Refining a minibinder against a bacterial ankyrin repeat protein

The starting design is a 71-residue minibinder with four helices. It rests mainly on its third and fourth helices against the target, an ankyrin repeat protein from Pseudomonadota. All structures here are modelled, and every statement about binding is a prediction drawn from those models, with nothing measured.

Target: MRTDLCLALMTDTDPDWYELRNALYAGDYDRSAALVASRPELIHLMNGIGETVLHFLAVENDQAAVAWLHSRGADVNTKNSFKEPVVFEVAALGYKELFLWLVTAGADPFTEGSDGQGIVDHLLEYDKDEMVDWVRSQVNGL

Starting design: MISDEEIEELSNKAAKSENSEELLAELAKRLTTKEQAKVFLEVALSVSEKFGKPSKKAFNAAKHVLRKRFF

Structure prediction before any mutation:
Amino acid sequence: MRTDLCLALMTDTDPDWYELRNALYAGDYDRSAALVASRPELIHLMNGIGETVLHFLAVENDQAAVAWLHSRGADVNTKNSFKEPVVFEVAALGYKELFLWLVTAGADPFTEGSDGQGIVDHLLEYDKDEMVDWVRSQVNGL
Amino acid sequence: MISDEEIEELSNKAAKSENSEELLAELAKRLTTKEQAKVFLEVALSVSEKFGKPSKKAFNAAKHVLRKRFF
Repeated sequence: MRTDLCLALMTDTDPDWYELRNALYAGDYDRSAALVASRPELIHLMNGIGETVLHFLAVENDQAAVAWLHSRGADVNTKNSFKEPVVFEVAALGYKELFLWLVTAGADPFTEGSDGQGIVDHLLEYDKDEMVDWVRSQVNGL
Repeated sequence: MISDEEIEELSNKAAKSENSEELLAELAKRLTTKEQAKVFLEVALSVSEKFGKPSKKAFNAAKHVLRKRFF
């Protein structure tokens, strides 16, 4: 049976999502602040694969931009359209410093991803065995 | 030009083959629209859940390339 993702119509990404992402990608925090001030809900909008701007930039390992967005109320616990939490993707990409920052900022390393799997199973399925050992060394109970 | 139905069919075939990573990577290069990329990723994820680790690795690699190109 197809997943709910296969049955849902993905809408086009709001142009302001790209404006905010591009401003932060360029390090233009003045423009980023103006965009968020004029349209505060922008930090919650998702692109065509379910990434908020925070989620997108976390996958780019841009901790400064992620922290800036979080300080404006962006959610560190979102999941993309594939039900992958931000913190799972960051761990799978080996971004150790950003992973620790996210957990300190309130990202839940015990959350569930696709098919109800936890972060360790996610890492094993993505062939990231070194990161399994590492996340267990940093977070009690994994 | 590849249709959405053809992408779905080719992705399913590629994911079941012995060289799924190579075939999915080649199909990903042929994608030219955001809508094709959405269909490809949805099918690739669905197949990776059924066939396990090698398909998940290929899905992950394709996802990261396509998200920067189209999303």

The binder's Leu41, Leu45, Phe59 and Lys63 gather around target Phe82. Along helix 4, the binder's Lys53, Lys56, Lys57, Lys63, Arg67 and Lys68 form salt bridges with acidic target residues, and its terminal Phe71 lies against target Gly48 and Ile49. Each variant is built on and compared with the reference, meaning the best design so far. All substitutions are in the binder.

What happens with glutamate 49 to asparagine, lysine 56 to leucine and arginine 67 to valine? Prediction: the modelled interface deteriorates sharply. No reliable pose emerges, so only the old contacts offer clues. Glu49 sat near the like-charged target Asp115, and Lys56 paired with target Glu125. Arg67 bridged target Glu51 and Glu60, hydrogen bonded to the backbone of Phe56 and lay against Phe56 and Val59. A short, uncharged valine is unlikely to replace all that, though the substitutions cannot be separated.

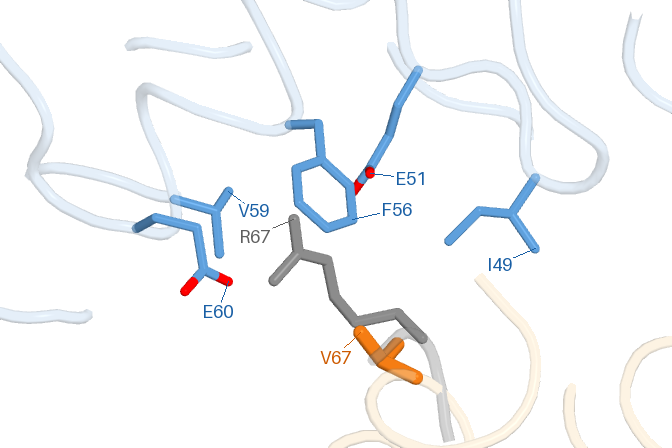
Arginine 67 to valine, overlaid on the earlier pose near target Glu51, Phe56, Val59 and Glu60, with the old side chain gray, the new one orange and target residues blue. In every panel, a dashed line is a polar contact in that particular model; the description keeps to bonds found in a majority of the models.

How about lysine 38 to glutamine, lysine 57 to glutamate and lysine 63 to arginine? Prediction: binding is reduced, and the model cannot place the binder with confidence. Lys38 touched target Met10, Lys57 paired with target Asp127, and Lys63 bridged target Glu84 and Glu89. Glutamate at 57 may repel its former partner, while arginine at 63 keeps the charge but might fit differently beside target Phe82.

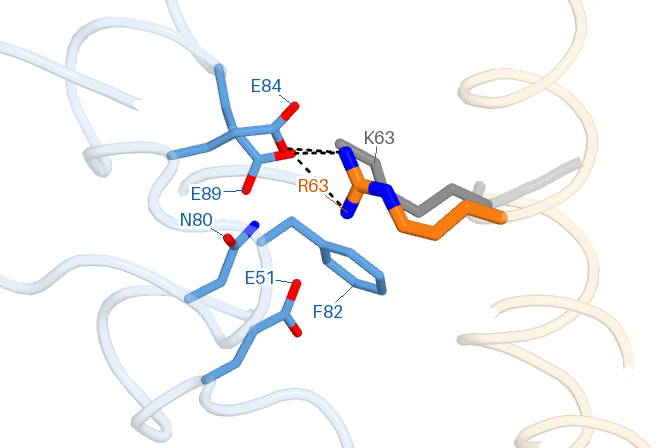
Lysine 63 to arginine, with target Phe82, Glu84 and Glu89.

What follows from glutamate 49 to leucine, phenylalanine 59 to leucine and phenylalanine 71 to valine? Prediction: a loss, again without a dependable pose. The acid near target Asp115 is gone, but so are the rings that met target Phe82 (from position 59) and Gly48 and Ile49 (from position 71). Smaller side chains may cover those surfaces less well.

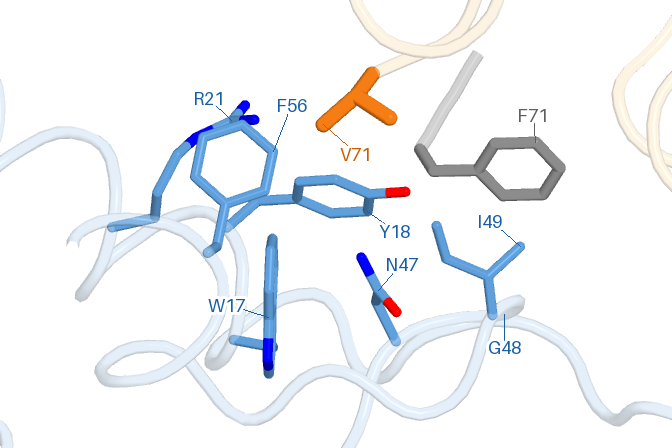
Phenylalanine 71 to valine, overlaid on the earlier pose near target Tyr18, Asn47, Gly48 and Ile49.

What do lysine 38 to proline, glutamate 49 to isoleucine and lysine 56 to proline do? Prediction: a large loss, with the binder's placement uncertain. The lysines had contacted target Met10 and Glu125. Proline also lacks the backbone hydrogen a helix needs, so introducing it into both interface helices plausibly distorts them.

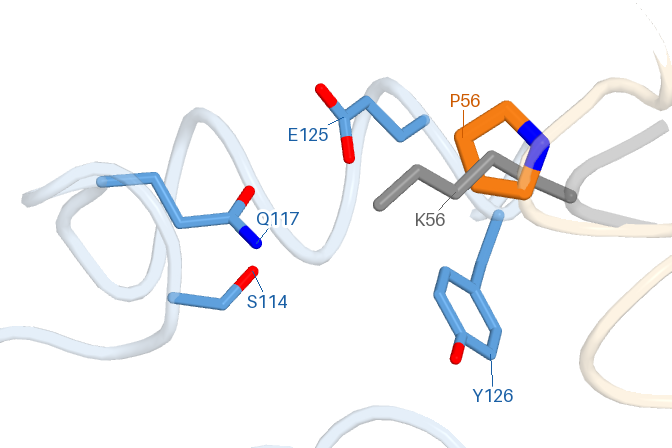
Lysine 56 to proline, with target Glu125 and Tyr126.

What about aspartate 4 to leucine alone? Prediction: binding is greatly improved, and this variant becomes the reference. Neither side chain at this helix 1 position has a lasting target contact, so the effect appears indirect. Elsewhere, binder Lys38 gains a hydrogen bond to the backbone of target Gly48, and binder Glu49 meets target Ser114 and Asp115, while binder Lys53 loses its salt bridge to target Asp127. These shifts do not clearly explain so large a gain.

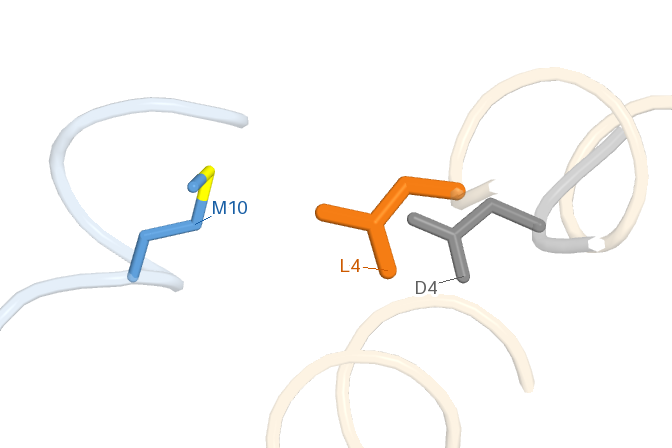
Aspartate 4 to leucine, with target Met10.

Does glutamate 42 to leucine make a difference? Prediction: binding is essentially unchanged, so Glu42 stays. On helix 3, the glutamate only grazed target Phe82, whereas leucine rests against it. That ring already has several binder neighbours and may have little to gain from another.

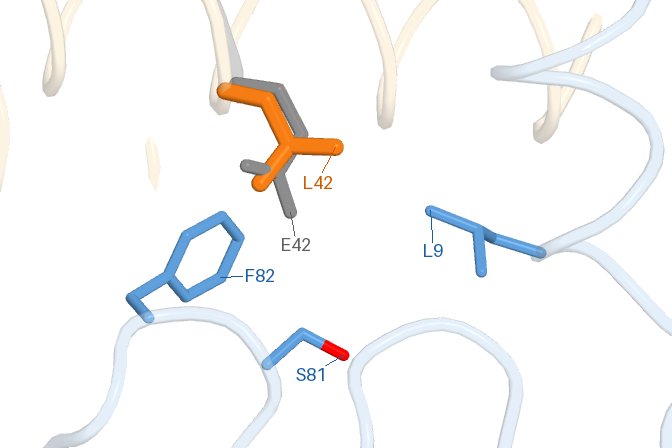
Glutamate 42 to leucine, with target Leu9, Ser81 and Phe82.

How do leucine 45 to histidine, glutamate 49 to lysine and proline 54 to glutamate fare? Prediction: the modelled interface improves, and all three substitutions enter the reference. His45 keeps the contact with target Phe82. Lys49 gives up a hydrogen bond to target Ser114 but replaces the like-charge encounter with Asp115 with a salt bridge. Position 54 stays clear of the target, though neighbouring Lys53 regains target Asp127 and bonds to the Leu124 backbone. The charge reversal is an appealing explanation, but it is not tested alone.

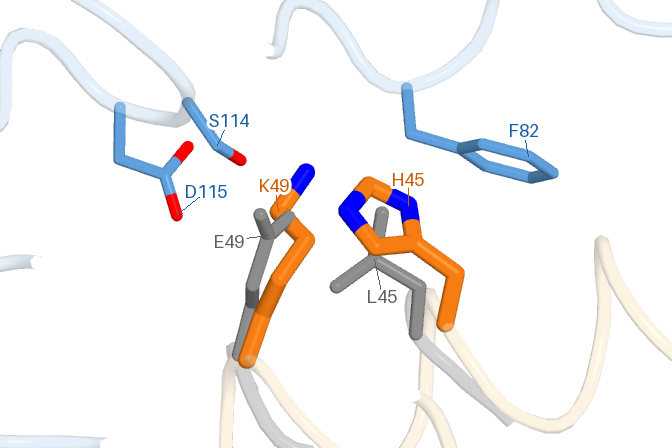
Glutamate 49 to lysine and leucine 45 to histidine, with target Phe82, Ser114 and Asp115.

What comes of phenylalanine 59 to tyrosine, asparagine 60 to glutamine and arginine 67 to tyrosine? Prediction: binding is much reduced, and no trustworthy pose is found. Phe59 lay against target Phe82, and Asn60 against target Tyr126. Tyrosine at 67 offers bulk but cannot reproduce the salt bridges to target Glu51 and Glu60. The added hydroxyl at 59 might also be awkward in a nonpolar contact.

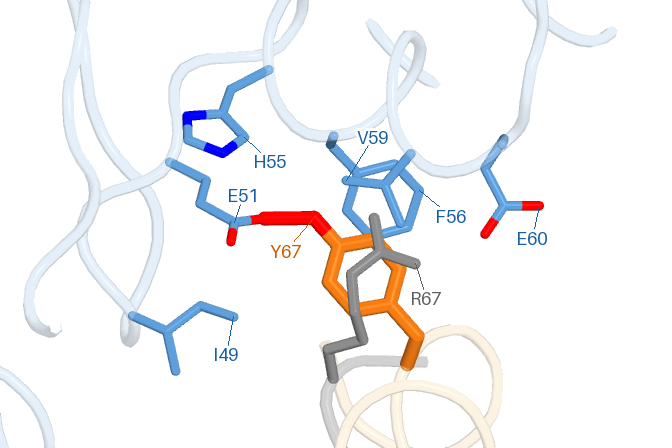
Arginine 67 to tyrosine, with target Glu51, Phe56, Val59 and Glu60.

And histidine 45 to phenylalanine? Prediction: no real change, and the reference keeps His45. Phenylalanine maintains the contact with target Phe82 and also reaches target Leu5. Either ring appears to serve, and the extra nonpolar contact brings no evident benefit.

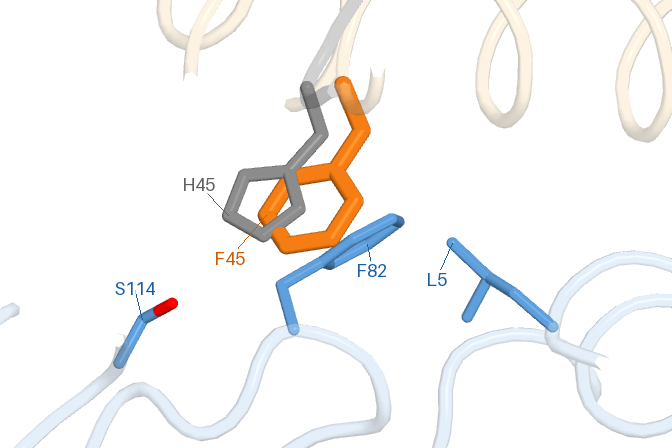
Histidine 45 to phenylalanine, with target Leu5 and Phe82.

What happens with lysine 49 to threonine, lysine 53 to tyrosine and asparagine 60 to arginine? Prediction: the modelled interface deteriorates. Thr49 still touches target Asp115 but has no charge to pair with it. Tyr53 leans on target Glu125, abandoning the bonds to Leu124 and Asp127. Arg60 gains salt bridges to target Glu84 and Glu125, yet the variant still falls behind, suggesting that the placement of positive charge matters.

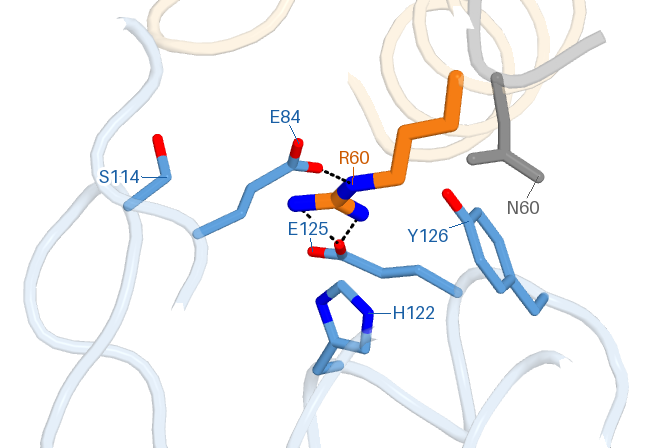
Asparagine 60 to arginine, with target Glu84, His122, Glu125 and Tyr126.

Where do lysine 34 to arginine, lysine 38 to tyrosine and valine 39 to isoleucine lead? Prediction: binding holds about level, and none is kept. Lys34 hardly reached the target, whereas Arg34 pairs with target Asp12 and hydrogen bonds to Thr11 and Thr13. Tyr38 moves from target Gly48 to Leu5 and Leu9, and Ile39 newly touches target Leu5. Added contacts with this end of the target chain do not necessarily bring a predicted gain.

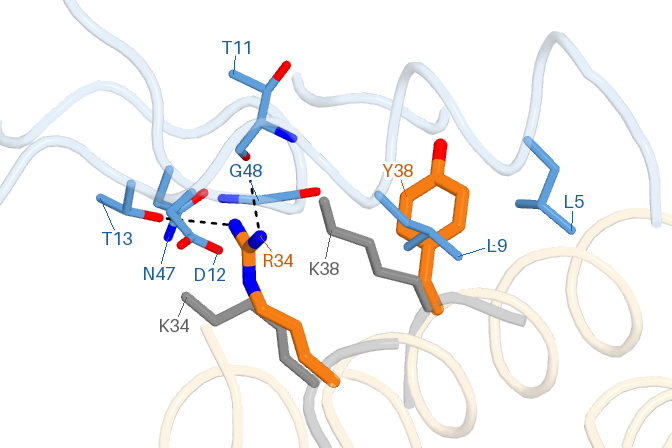
Lysine 38 to tyrosine and lysine 34 to arginine, with target Leu5, Leu9, Thr11, Asp12 and Thr13.

How about glutamate 35 to arginine, phenylalanine 59 to alanine and arginine 67 to tyrosine? Prediction: a large loss, with no convincing pose. Glu35 had no regular target partner, but alanine removes the ring facing target Phe82, and tyrosine again removes the charge serving target Glu51 and Glu60. Every variant replacing Phe59 or Arg67 has lost ground, although always with other substitutions alongside.

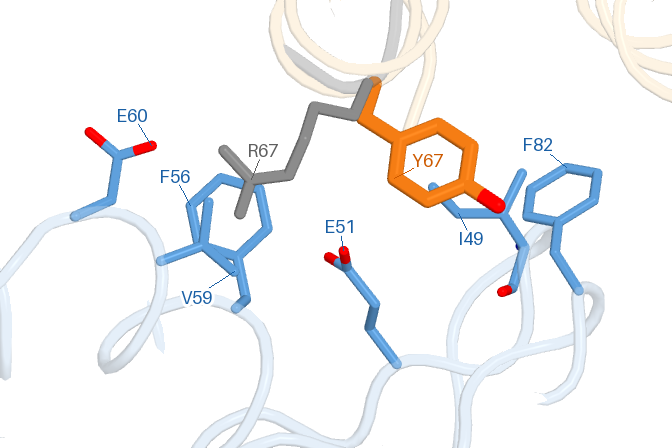
Arginine 67 to tyrosine, overlaid on the earlier pose near target Glu51, Phe56, Val59 and Glu60.

What do lysine 34 to proline, glutamate 42 to aspartate and lysine 56 to leucine do? Prediction: a gain, making this variant the reference. Pro34 just brushes target Thr11, and Asp42, like the glutamate before it, scarcely meets target Phe82. Leu56 loses the salt bridge to target Glu125 but still lies against Glu125 and Tyr126. Nearby on helix 3, binder Glu35 and Lys38 pick up target Thr11, and Lys38 also reaches target Ile49. No single substitution can take the credit, but leucine at 56 is evidently acceptable here, which points suspicion for the first variant's loss toward its other substitutions.

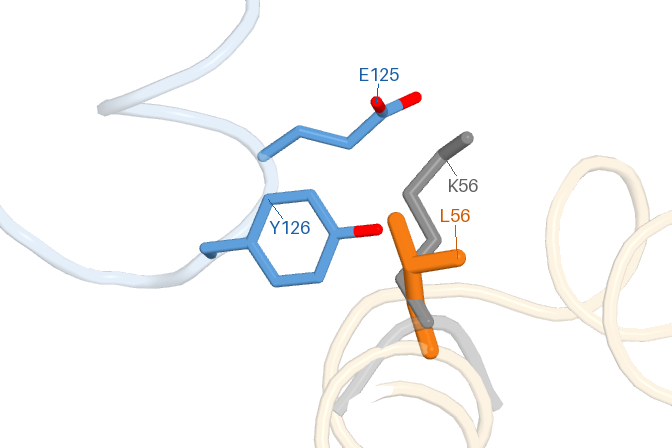
Lysine 56 to leucine, with target Glu125 and Tyr126.

What follows from serine 3 to threonine, lysine 29 to asparagine and lysine 68 to arginine? Prediction: binding stays much the same, as does the reference. Positions 3 and 29 make no persistent target contact before or after, and Arg68 preserves the salt bridge to target Glu60.

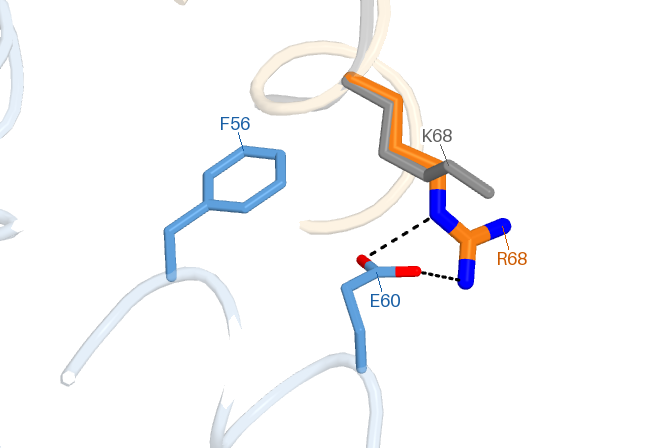
Lysine 68 to arginine, with target Phe56 and Glu60.

What about lysine 13 to glutamate, glutamate 18 to glycine and asparagine 19 to isoleucine? Prediction: the modelled interface deteriorates markedly. These positions, in helix 1 and the loop after it, hold no stable target contact in either design, so the contacts offer no explanation.

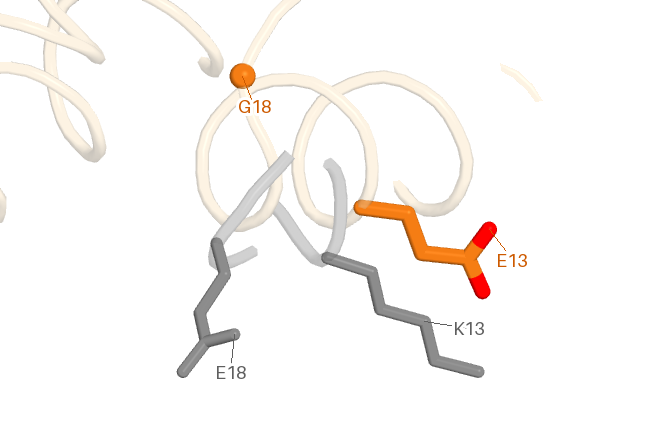
Lysine 13 to glutamate and glutamate 18 to glycine, with no target residue near enough to draw.

How does asparagine 19 to isoleucine fare by itself? Prediction: binding is greatly reduced, so this substitution could account for the previous loss. Neither residue engages the target. Asparagine often supports turns and helix starts that suit a branched isoleucine poorly, so the binder's own fold may be affected.

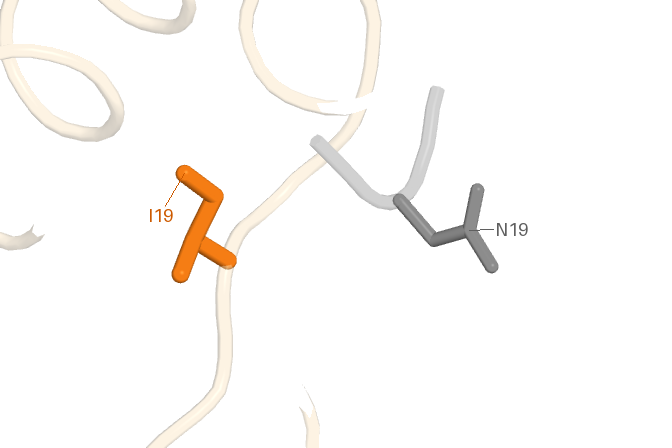
Asparagine 19 to isoleucine, with the old binder overlaid on the new pose and no target residue near enough to draw.

And lysine 68 to arginine by itself? Prediction: no appreciable difference, and Lys68 remains. Both long, positive side chains pair with target Glu60, so they appear interchangeable here.

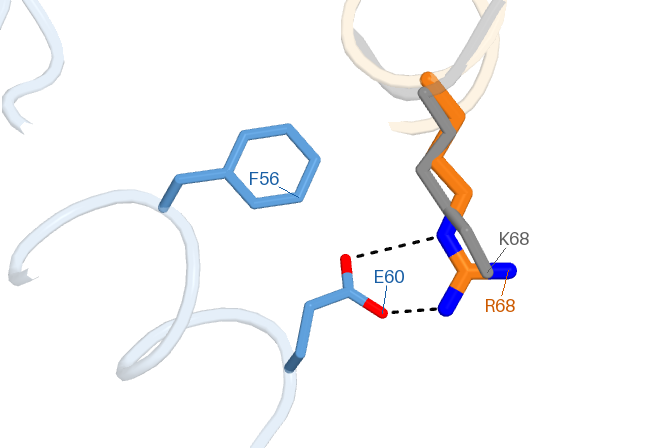
Lysine 68 to arginine alone, with target Phe56 and Glu60.

What happens with asparagine 60 to glutamate? Prediction: binding is about the same, and the substitution is not adopted. Glutamate keeps the contact with target Tyr126 and adds a salt bridge to target Lys128. The cost of burying an acid near a largely acidic surface may offset that pairing.

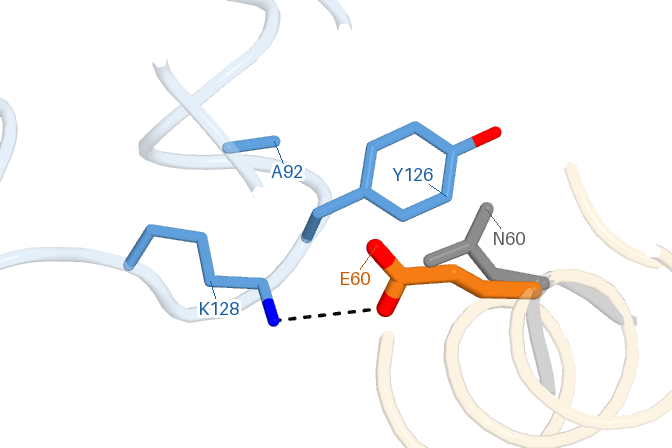
Asparagine 60 to glutamate, with target Ala92, Tyr126 and Lys128.

What comes of serine 46 to glutamate, asparagine 60 to glutamine and histidine 64 to methionine? Prediction: the modelled interface is little changed, and the reference stands. Position 46 remains without a target partner, Gln60 rests on target Tyr126 as asparagine did, and Met64 extends the contact with target Leu93 to Val59. Glutamine at 60 thus seems tolerable, and an unlikely cause of the earlier large loss that included it.

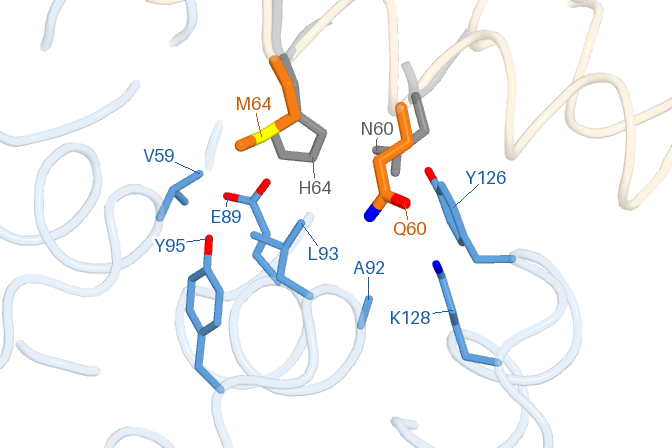
Histidine 64 to methionine and asparagine 60 to glutamine, with target Val59, Leu93 and Tyr126.

The best design overall is therefore the reference carrying Leu4, Pro34, Asp42, His45, Lys49, Glu54 and Leu56. Its predicted binding is far better than that of the start, and its interface is modelled with confidence.

Final design: MISLEEIEELSNKAAKSENSEELLAELAKRLTTPEQAKVFLDVAHSVSKKFGKESLKAFNAAKHVLRKRFF

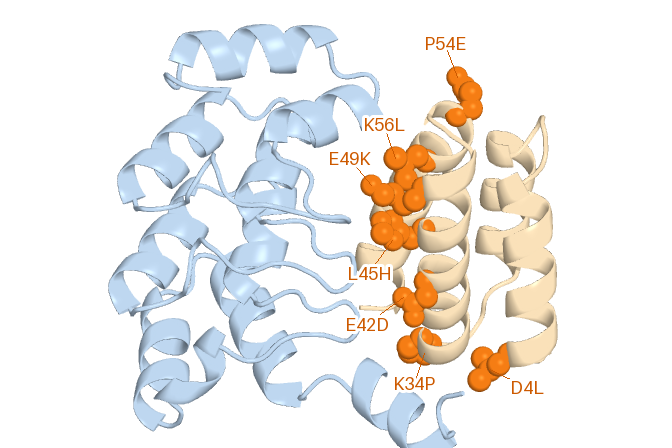
The final complex, with the target pale blue, the binder pale orange and side chains that differ from the start as orange spheres.

For this target, the predictions favor well-placed positive charges around a nonpolar core. Binder Arg67 spans target Glu51 and Glu60, Lys63 meets Glu84 and Glu89, and Lys53 and Lys57 meet Asp127. Binder Lys49 pairs with target Asp115 and, in the final model, Glu125, while position 68 can offer either lysine or arginine to target Glu60. Binder Leu41, Phe59 and a histidine or phenylalanine at 45 surround target Phe82. Binder Leu56 covers target Glu125 and Tyr126, and Phe71 covers target Gly48 and Ile49. Binder positions 42, 60 and 64 allow some variety, with no predicted reward for the extra contacts tried there.

The predictions argue against stripping those positive charges, shrinking Phe59 or Phe71, or putting proline at 38 and 56, though that evidence comes from combined substitutions. The clearest single-residue lessons lie away from the interface, where the models favor leucine over aspartate at binder position 4 and asparagine over isoleucine at 19.